# Mutating a nanobody against a universal stress protein

The surface this nanobody covers is a patchwork of loops, helices and a little strand, with oily side chains lying beside polar ones. It belongs to a universal stress protein from Pseudomonadota, and the sequence may represent just one domain. Nothing here has been tested at the bench: the structures and all effects on binding are a model's predictions.

Target sequence: MFKNVLLAVDLNHDASWKKALPVAIANCKSTGARLHVVMVMPDFGMTIVATQFPKDFAKKLRDETERHLKEFVDKHVTPAIDAKYAVLAGGTVYELILRYAEQHSIDLIIMAAYRPDFKTFLLGPNAERVARHAKASVLVVRE

Starting nanobody: DVQLVESGGGLVQPGGSLRLSCAASESIANSWMLAWYRQGPGEQRELVAVIVFSWVTDYADSVKGRFTISRDNAKNMVYLLMSNLRPEDTAVYYCNREGKGPWGQGTQVTVSS

Residues are numbered sequentially along each chain, without an antibody numbering scheme. Mutations are always in the binder, whose recognition loops are CDR1, CDR2 and CDR3. Each mutant is made from and compared with the parent, the best design so far.

1. Q: What do p.Asn30Lys in CDR1 and p.Val50Gly, p.Val56Ile and p.Asp58Tyr in CDR2 do? A: They give a predicted loss. Lys30 rests against target His13 without the hydrogen bond asparagine made. Gly50, lacking a side chain, gives up target Phe53 and Phe57, while Ile56 keeps Leu61 but loses Phe57 and Glu64. Tyr58 adds target Pro54, apparently too little to offset the thinner packing.

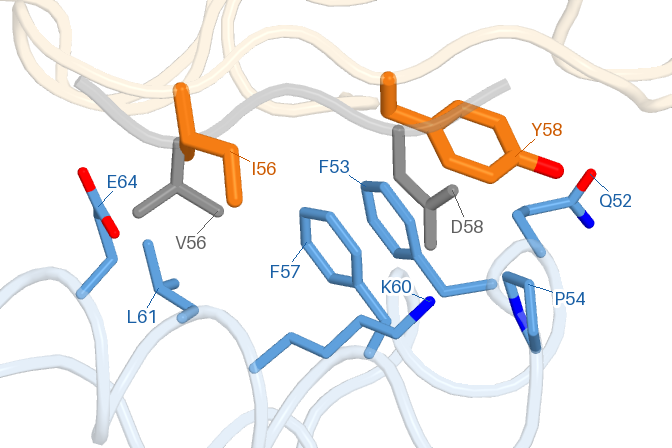
Mutations p.Val56Ile and p.Asp58Tyr near target Phe53, Phe57 and Leu61, with old side chains gray, new ones orange and target residues blue. The close-ups each come from a single predicted structure, whose polar contacts are dashed; a bond that most other predictions lack is treated as absent in the text.

2. Q: How does the binder fare with p.Trp32Tyr and p.Trp55Arg? A: The predicted loss is large, and the mutant cannot be placed reliably. In the parent, CDR1's Trp32 lies against target Pro42, Phe44 and Thr47. CDR2's Trp55 spans target Leu11, Met39, Glu64, Thr65 and His68, and hydrogen-bonds to Thr65. Flexible, charged arginine is probably a poor substitute for that broad ring.

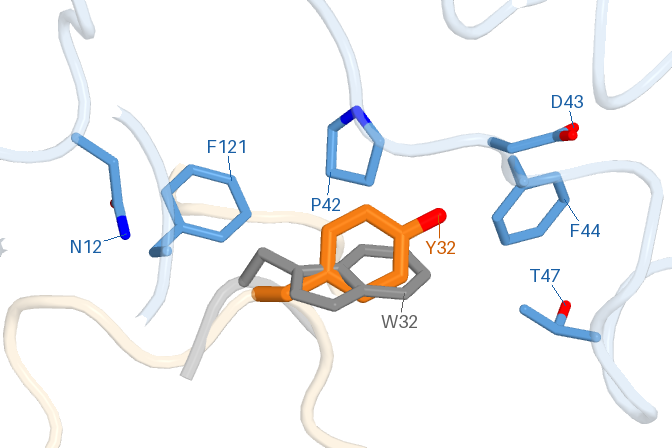
Mutation p.Trp32Tyr, overlaid on the parent's pose, near target Pro42, Phe44 and Thr47.

3. Q: What comes of p.Val52Ile, p.Phe53Tyr, p.Trp55Leu and p.Tyr59Phe, all in CDR2? A: A large predicted loss, with no trustworthy binding position. The parent's Val52 touches target Phe57 and Leu61, its Phe53 sits among Asn12, Met39, Pro42 and Leu61, and its Tyr59 is peripheral. Leucine at 55 is the most drastic change, lacking both ring and hydrogen-bond donor, though its share is unknown.

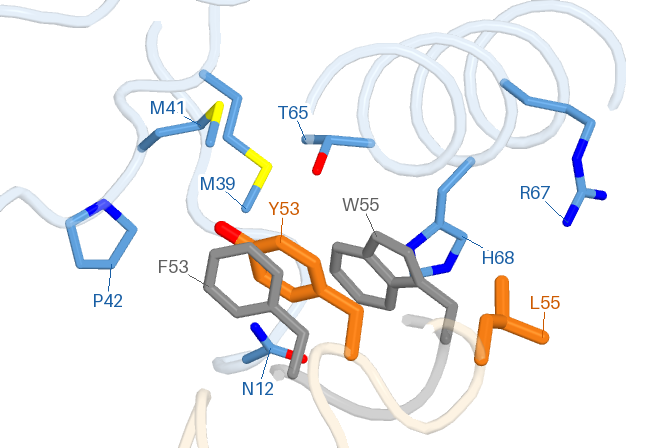
Mutations p.Phe53Tyr and p.Trp55Leu near target Met39, Pro42, Thr65 and His68.

4. Q: And the neighboring pair p.Phe53Thr and p.Ser54Tyr? A: Predicted binding shows a loss. Thr53 only grazes target Asn12, abandoning Met39, Pro42 and Leu61. Tyr54 does no more than serine did, so adding a ring next door does not seem to replace the one removed.

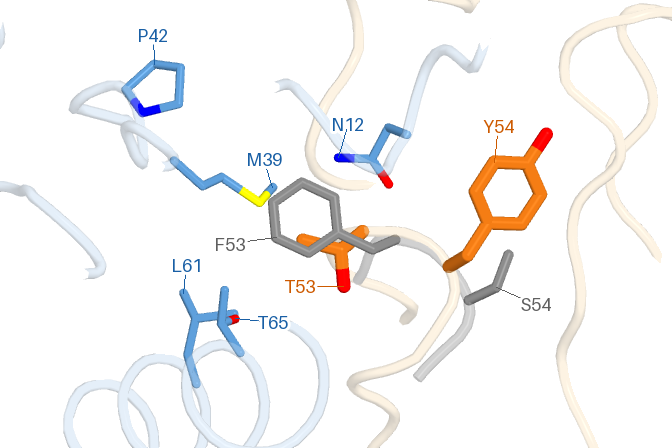
Mutations p.Phe53Thr and p.Ser54Tyr near target Asn12, Met39, Pro42 and Leu61.

5. Q: What follows from p.Trp55His with p.Gly99Tyr in CDR3? A: The model predicts a large loss. His55 hydrogen-bonds to target Arg67 but retains none of tryptophan's contacts. Tyr99 settles against target Ile48, which glycine hardly reached. The smaller, more polar ring at 55 probably leaves too much surface uncovered.

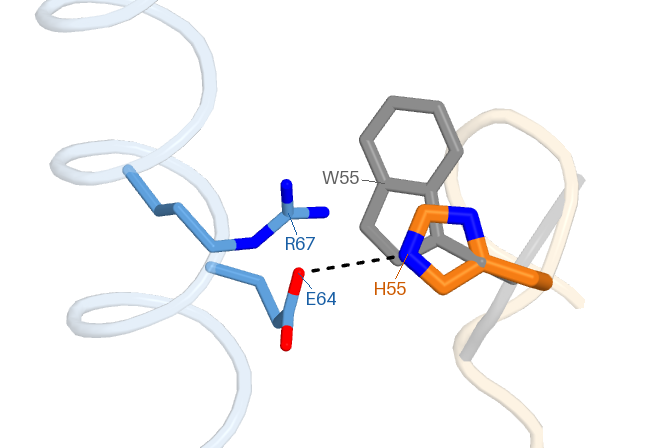
Mutation p.Trp55His near target Glu64 and Arg67, with the parent overlaid on the new pose.

6. Q: What about p.Asn30Ser, p.Trp32Ile, p.Val52Leu and p.Phe53Ser? A: Together they bring a large predicted loss and no dependable pose. All these positions touched the target, including the rings on either side of its Pro42. Tiny, polar serine at 53 seems ill suited to target Met39 and Leu61, but the effects cannot be separated.

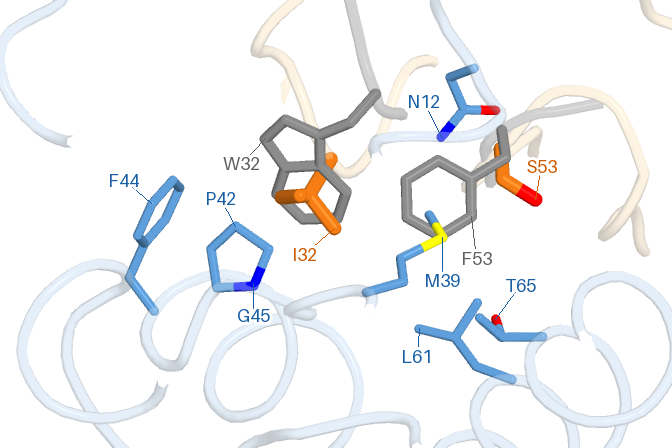
Mutations p.Trp32Ile and p.Phe53Ser near target Met39, Pro42, Phe44 and Leu61.

7. Q: What happens with p.Trp32Tyr and p.Phe53Tyr? A: Predicted binding is about unchanged, and the parent stays. Tyr32 keeps target Pro42 and Phe44, drops Thr47, reaches Asn12 and His13, and hydrogen-bonds to Asp10. Tyr53 holds on to target Asn12, Met39 and Leu61. Since this pair is tolerated, suspicion for mutants 2 and 3 shifts toward their Trp55 mutations.

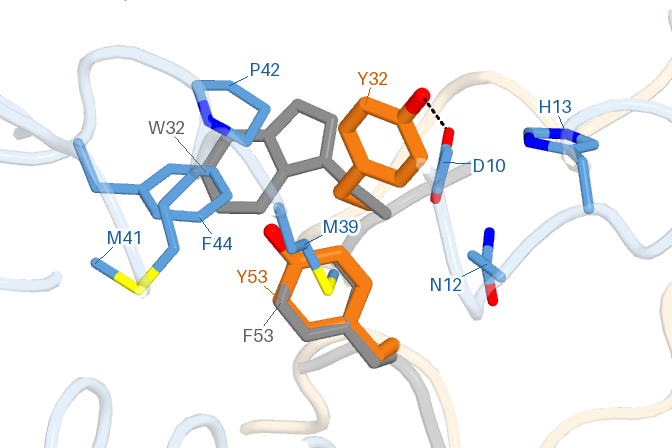
Mutations p.Phe53Tyr and p.Trp32Tyr near target Asp10, Asn12, Met39 and Pro42.

8. Q: Where do p.Ile28Thr in CDR1 and p.Val56Thr lead? A: To a predicted gain, and both mutations are carried forward. Threonine is shaped like valine but has a hydroxyl, so Thr56 stays against target Phe57 and Leu61 while adding Lys60 and hydrogen-bonding to Glu64. Binder Ser54 and framework Asn73 also form hydrogen bonds with target Asn12. Position 28 has no lasting contact either way, making Thr56 the likelier contributor.

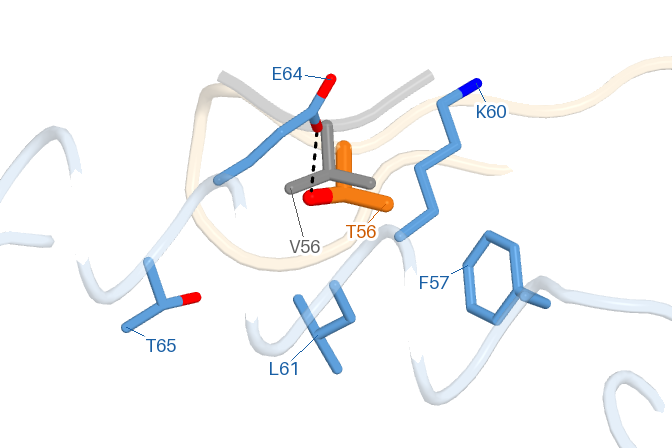
Mutation p.Val56Thr near target Phe57, Lys60, Leu61 and Glu64.

9. Q: How do p.Asn30Tyr, p.Ser54Leu, p.Trp55Asn and p.Asp58Met compare? A: They produce a large predicted loss, and the binder shifts. Tyr30 touches target His13 and Tyr114, and Met58 adds Pro54. However, the hydrogen bonds from 30 to target His13 and from 54 to Asn12 disappear, with Leu54 lying against His68 instead. Asn55 holds nothing steadily, which plausibly unanchors CDR2.

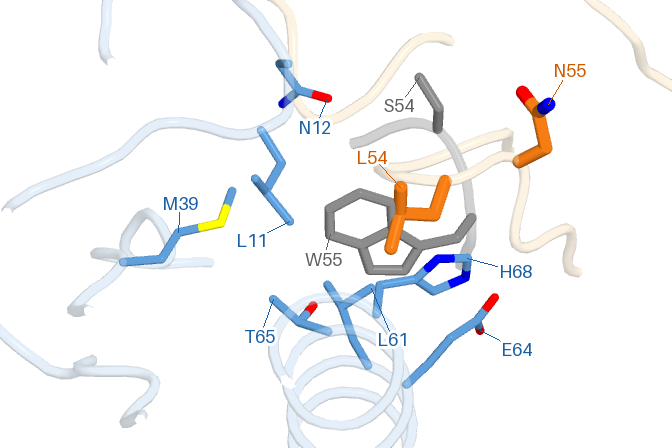
Mutations p.Trp55Asn and p.Ser54Leu near target Leu11, Asn12, Thr65 and His68.

10. Q: What is the effect of p.Phe53Gln and p.Tyr59His? A: A loss is predicted. Gln53 keeps target Leu61 but lets go of Asn12, Met39, Met41 and Pro42. Position 59 remains marginal, so the likely cause is a polar amide replacing a ring in largely oily surroundings.

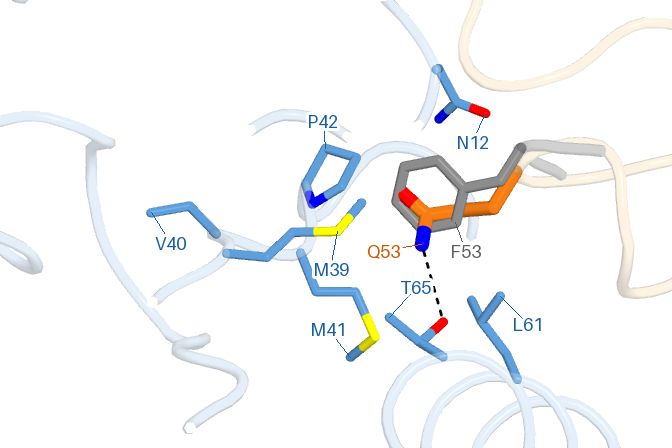
Mutation p.Phe53Gln near target Met39, Met41, Pro42 and Leu61.

11. Q: How does CDR2 respond to p.Thr56Pro and p.Asp58Glu? A: With a large predicted loss and a displaced binder. Pro56 loses all of threonine's steady contacts, including the hydrogen bond to target Glu64. Glu58 forms a salt bridge with target Lys60 and touches Pro54, but leaves Phe53 and Phe57. Proline's constrained backbone may distort the loop.

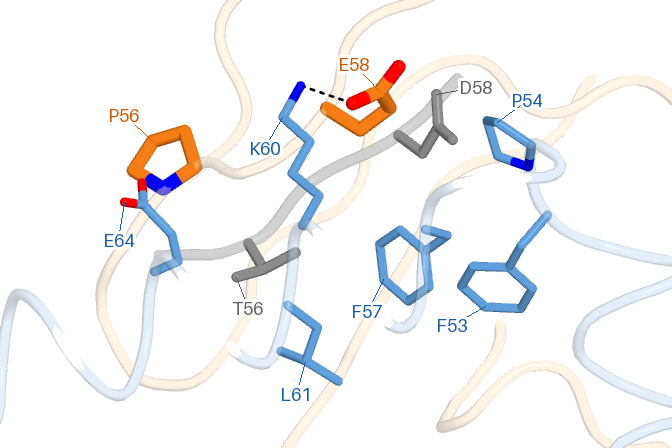
Mutations p.Asp58Glu and p.Thr56Pro near target Phe57, Lys60 and Glu64.

12. Q: What results from p.Trp32Tyr, p.Phe53Leu, p.Trp55Arg and p.Thr56Ile? A: The prediction is a large loss, with the binder's position uncertain. The mutations of mutant 2 recur, now also without the ring facing target Met39 and Pro42 or the hydroxyl facing Glu64. Any of these CDR2 changes could contribute.

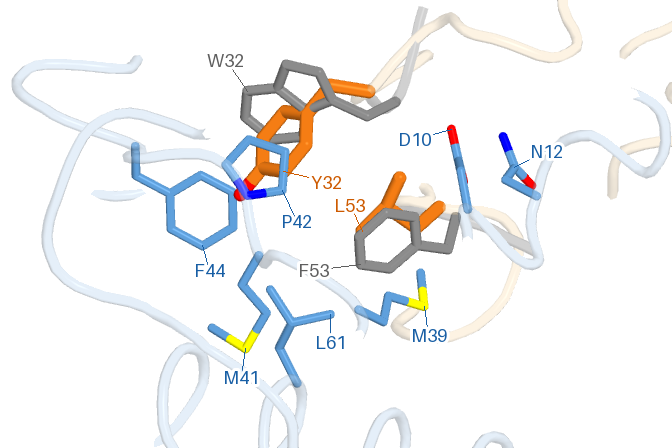
Mutations p.Trp32Tyr and p.Phe53Leu, overlaid on the parent's pose, near target Met39, Pro42 and Phe44.

13. Q: And p.Asn30Pro, p.Trp55Phe and p.Thr56Asn, with p.Glu98Leu in CDR3? A: This is a large predicted loss, and no convincing complex emerges. Phenylalanine is aromatic but cannot donate tryptophan's hydrogen bond to target Thr65, and proline lacks the amide that Asn30 offered His13. Thr56's fit by target Glu64 is also at stake, whereas Glu98 had little contact to lose.

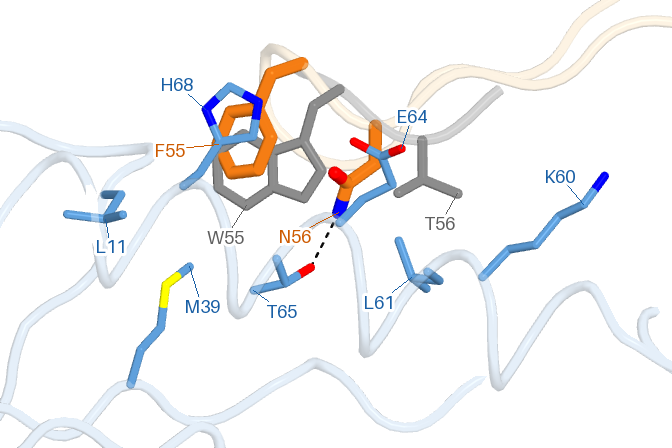
Mutations p.Trp55Phe and p.Thr56Asn near target Met39, Glu64 and Thr65.

14. Q: What do p.Trp32Asn and p.Glu98Asp bring? A: A predicted gain, making this mutant the parent. Asn32 trades tryptophan's packing for hydrogen bonds to target Asp10 and Asn12, while binder Met33 picks up Phe44. Asp98 now rests on target Thr47, which glutamate only brushed. A small amide seems to suit this polar loop, though either mutation may be responsible.

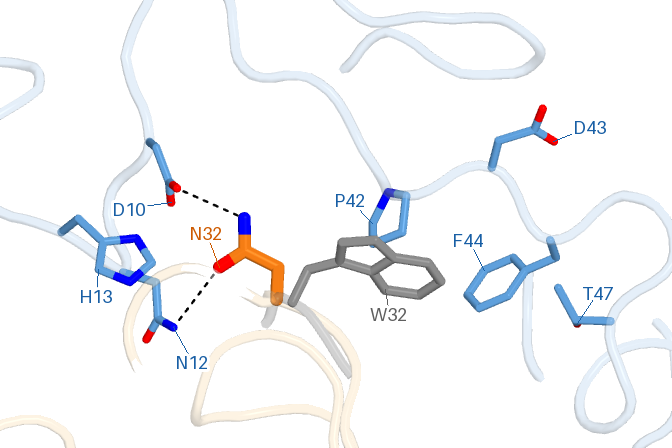
Mutation p.Trp32Asn near target Asp10, Asn12, Pro42 and Phe44.

15. Q: What happens with p.Ala29Phe, p.Val50Ile, p.Thr57Ile and p.Lys100Thr? A: The model returns a gain, and the new parent keeps them all. Ala29 offered a backbone hydrogen bond to target His13, whereas Phe29 lies against Val40, Met41, Pro42 and Val93, and binder Ser27 now bonds to His13. Ile50 keeps valine's partners, Ile57 keeps the backbone bond to target Lys60, and CDR3's position 100 still has no steady contact. Covering a further hydrophobic patch is the most evident explanation, though it is not isolated.

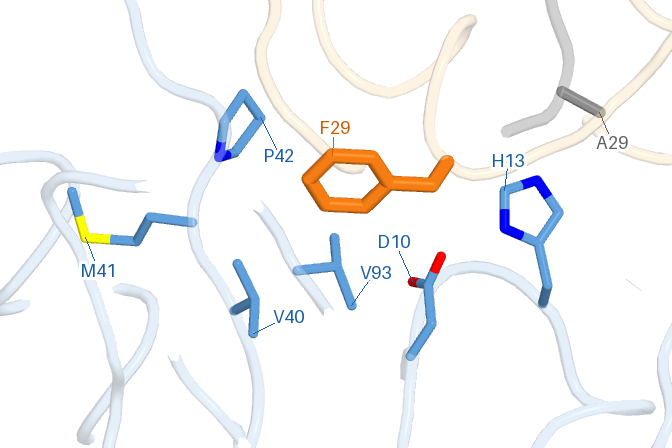
Mutation p.Ala29Phe near target Val40, Met41, Pro42 and Val93, with the earlier binder overlaid on the new pose.

16. Q: How do p.Ser31Leu, p.Ile50Asn, p.Ser54Arg and p.Tyr59Leu fare? A: Their predicted loss is large. Polar Asn50 keeps target Phe53 but loses Val49 and Phe57, probably a poor match for these greasy side chains. Arg54 exchanges serine's hydrogen bonds to target Asn12 for one to the Leu11 backbone, and binder Phe29 slips off Val40 and Met41. Positions 31 and 59 stay at the fringe.

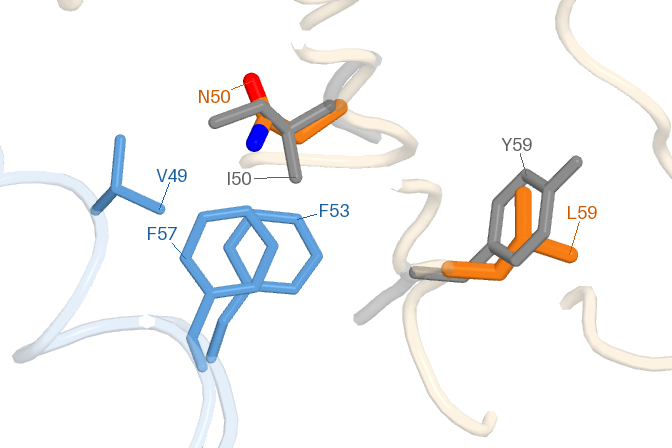
Mutations p.Ile50Asn and p.Tyr59Leu near target Val49, Phe53 and Phe57.

17. Q: What about p.Phe29Ala, p.Asn32Pro, p.Ile50Val and p.Ser54Asp? A: The outcome is a predicted loss. Ala29 vacates the patch by target Val93, and Pro32 touches Pro42 but forfeits the bonds to Asp10 and Asn12. Val50 loses target Val49, and Asp54 retains only its backbone bond to Asn12. Lost packing and lost hydrogen bonds probably both matter.

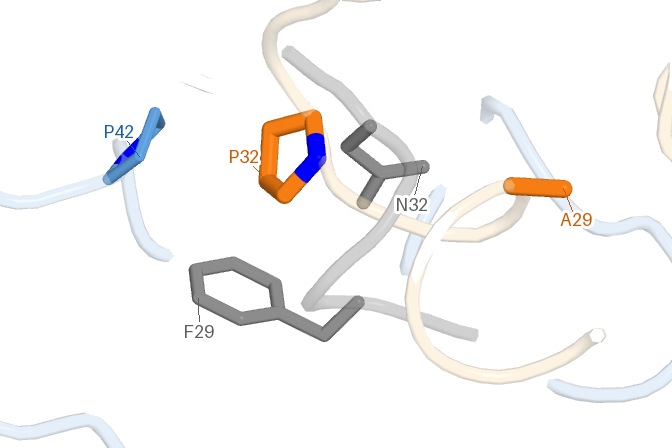
Mutations p.Phe29Ala and p.Asn32Pro near target Pro42, with the parent overlaid on the new pose.

18. Q: What do p.Phe53Trp and p.Thr56Ser do? A: They cause a large predicted loss. Trp53 gains target Val40 and a hydrogen bond to Thr65 but gives up Met41 and Leu61. Ser56 still bonds to target Glu64, yet without threonine's methyl it leaves Phe57 and Lys60. These contacts do not fully explain so steep a drop.

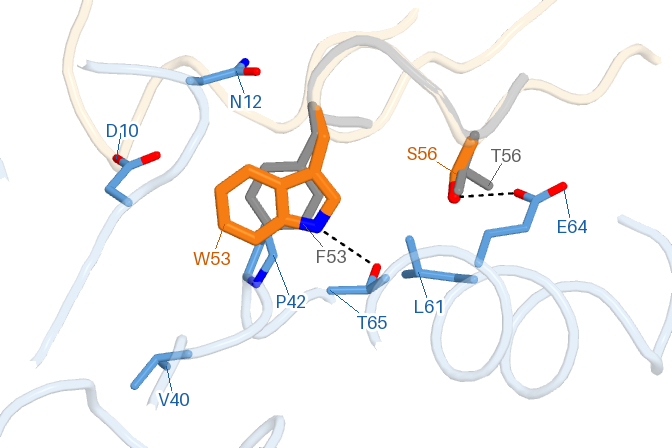
Mutations p.Phe53Trp and p.Thr56Ser near target Val40, Leu61, Glu64 and Thr65.

The best design overall is mutant 15, which also carries the mutations of mutants 8 and 14. Its predicted gain over the start is large, and its interface is modelled with confidence.

Final nanobody: DVQLVESGGGLVQPGGSLRLSCAASESTFNSNMLAWYRQGPGEQRELVAIIVFSWTIDYADSVKGRFTISRDNAKNMVYLLMSNLRPEDTAVYYCNRDGTGPWGQGTQVTVSS

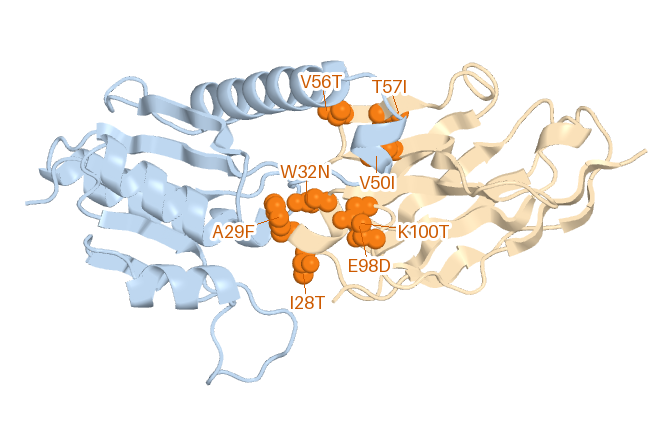
The final complex, with the target pale blue, the binder pale orange and side chains that differ from the start as orange spheres.

So what does this target want? The predictions favor a hydrophobic center built mainly from CDR2. Binder Trp55 covers target Leu11, Met39 and the helix around Thr65, and every mutant replacing it has a large predicted loss, although none changes it alone. Position 53 suits phenylalanine against target Met39, Pro42 and Leu61, with tyrosine tolerated in one pairing. Branched, oily Ile50 and Val52 meet target Phe57, while CDR1's Phe29 covers the patch around Val40 and Val93.

Around that center, the predictions favor compact polar residues. Binder Asn32 bonds to target Asp10 and Asn12, Ser54 and Asn73 to Asn12, and Ser27 to His13. Thr56 combines packing with a hydroxyl for target Glu64.

The changes to avoid, judging from mutants with several mutations each, are replacing Trp55, putting small or polar nonaromatic residues or tryptophan at 53, glycine or asparagine at 50, bulky residues at 54, and proline or serine at 56.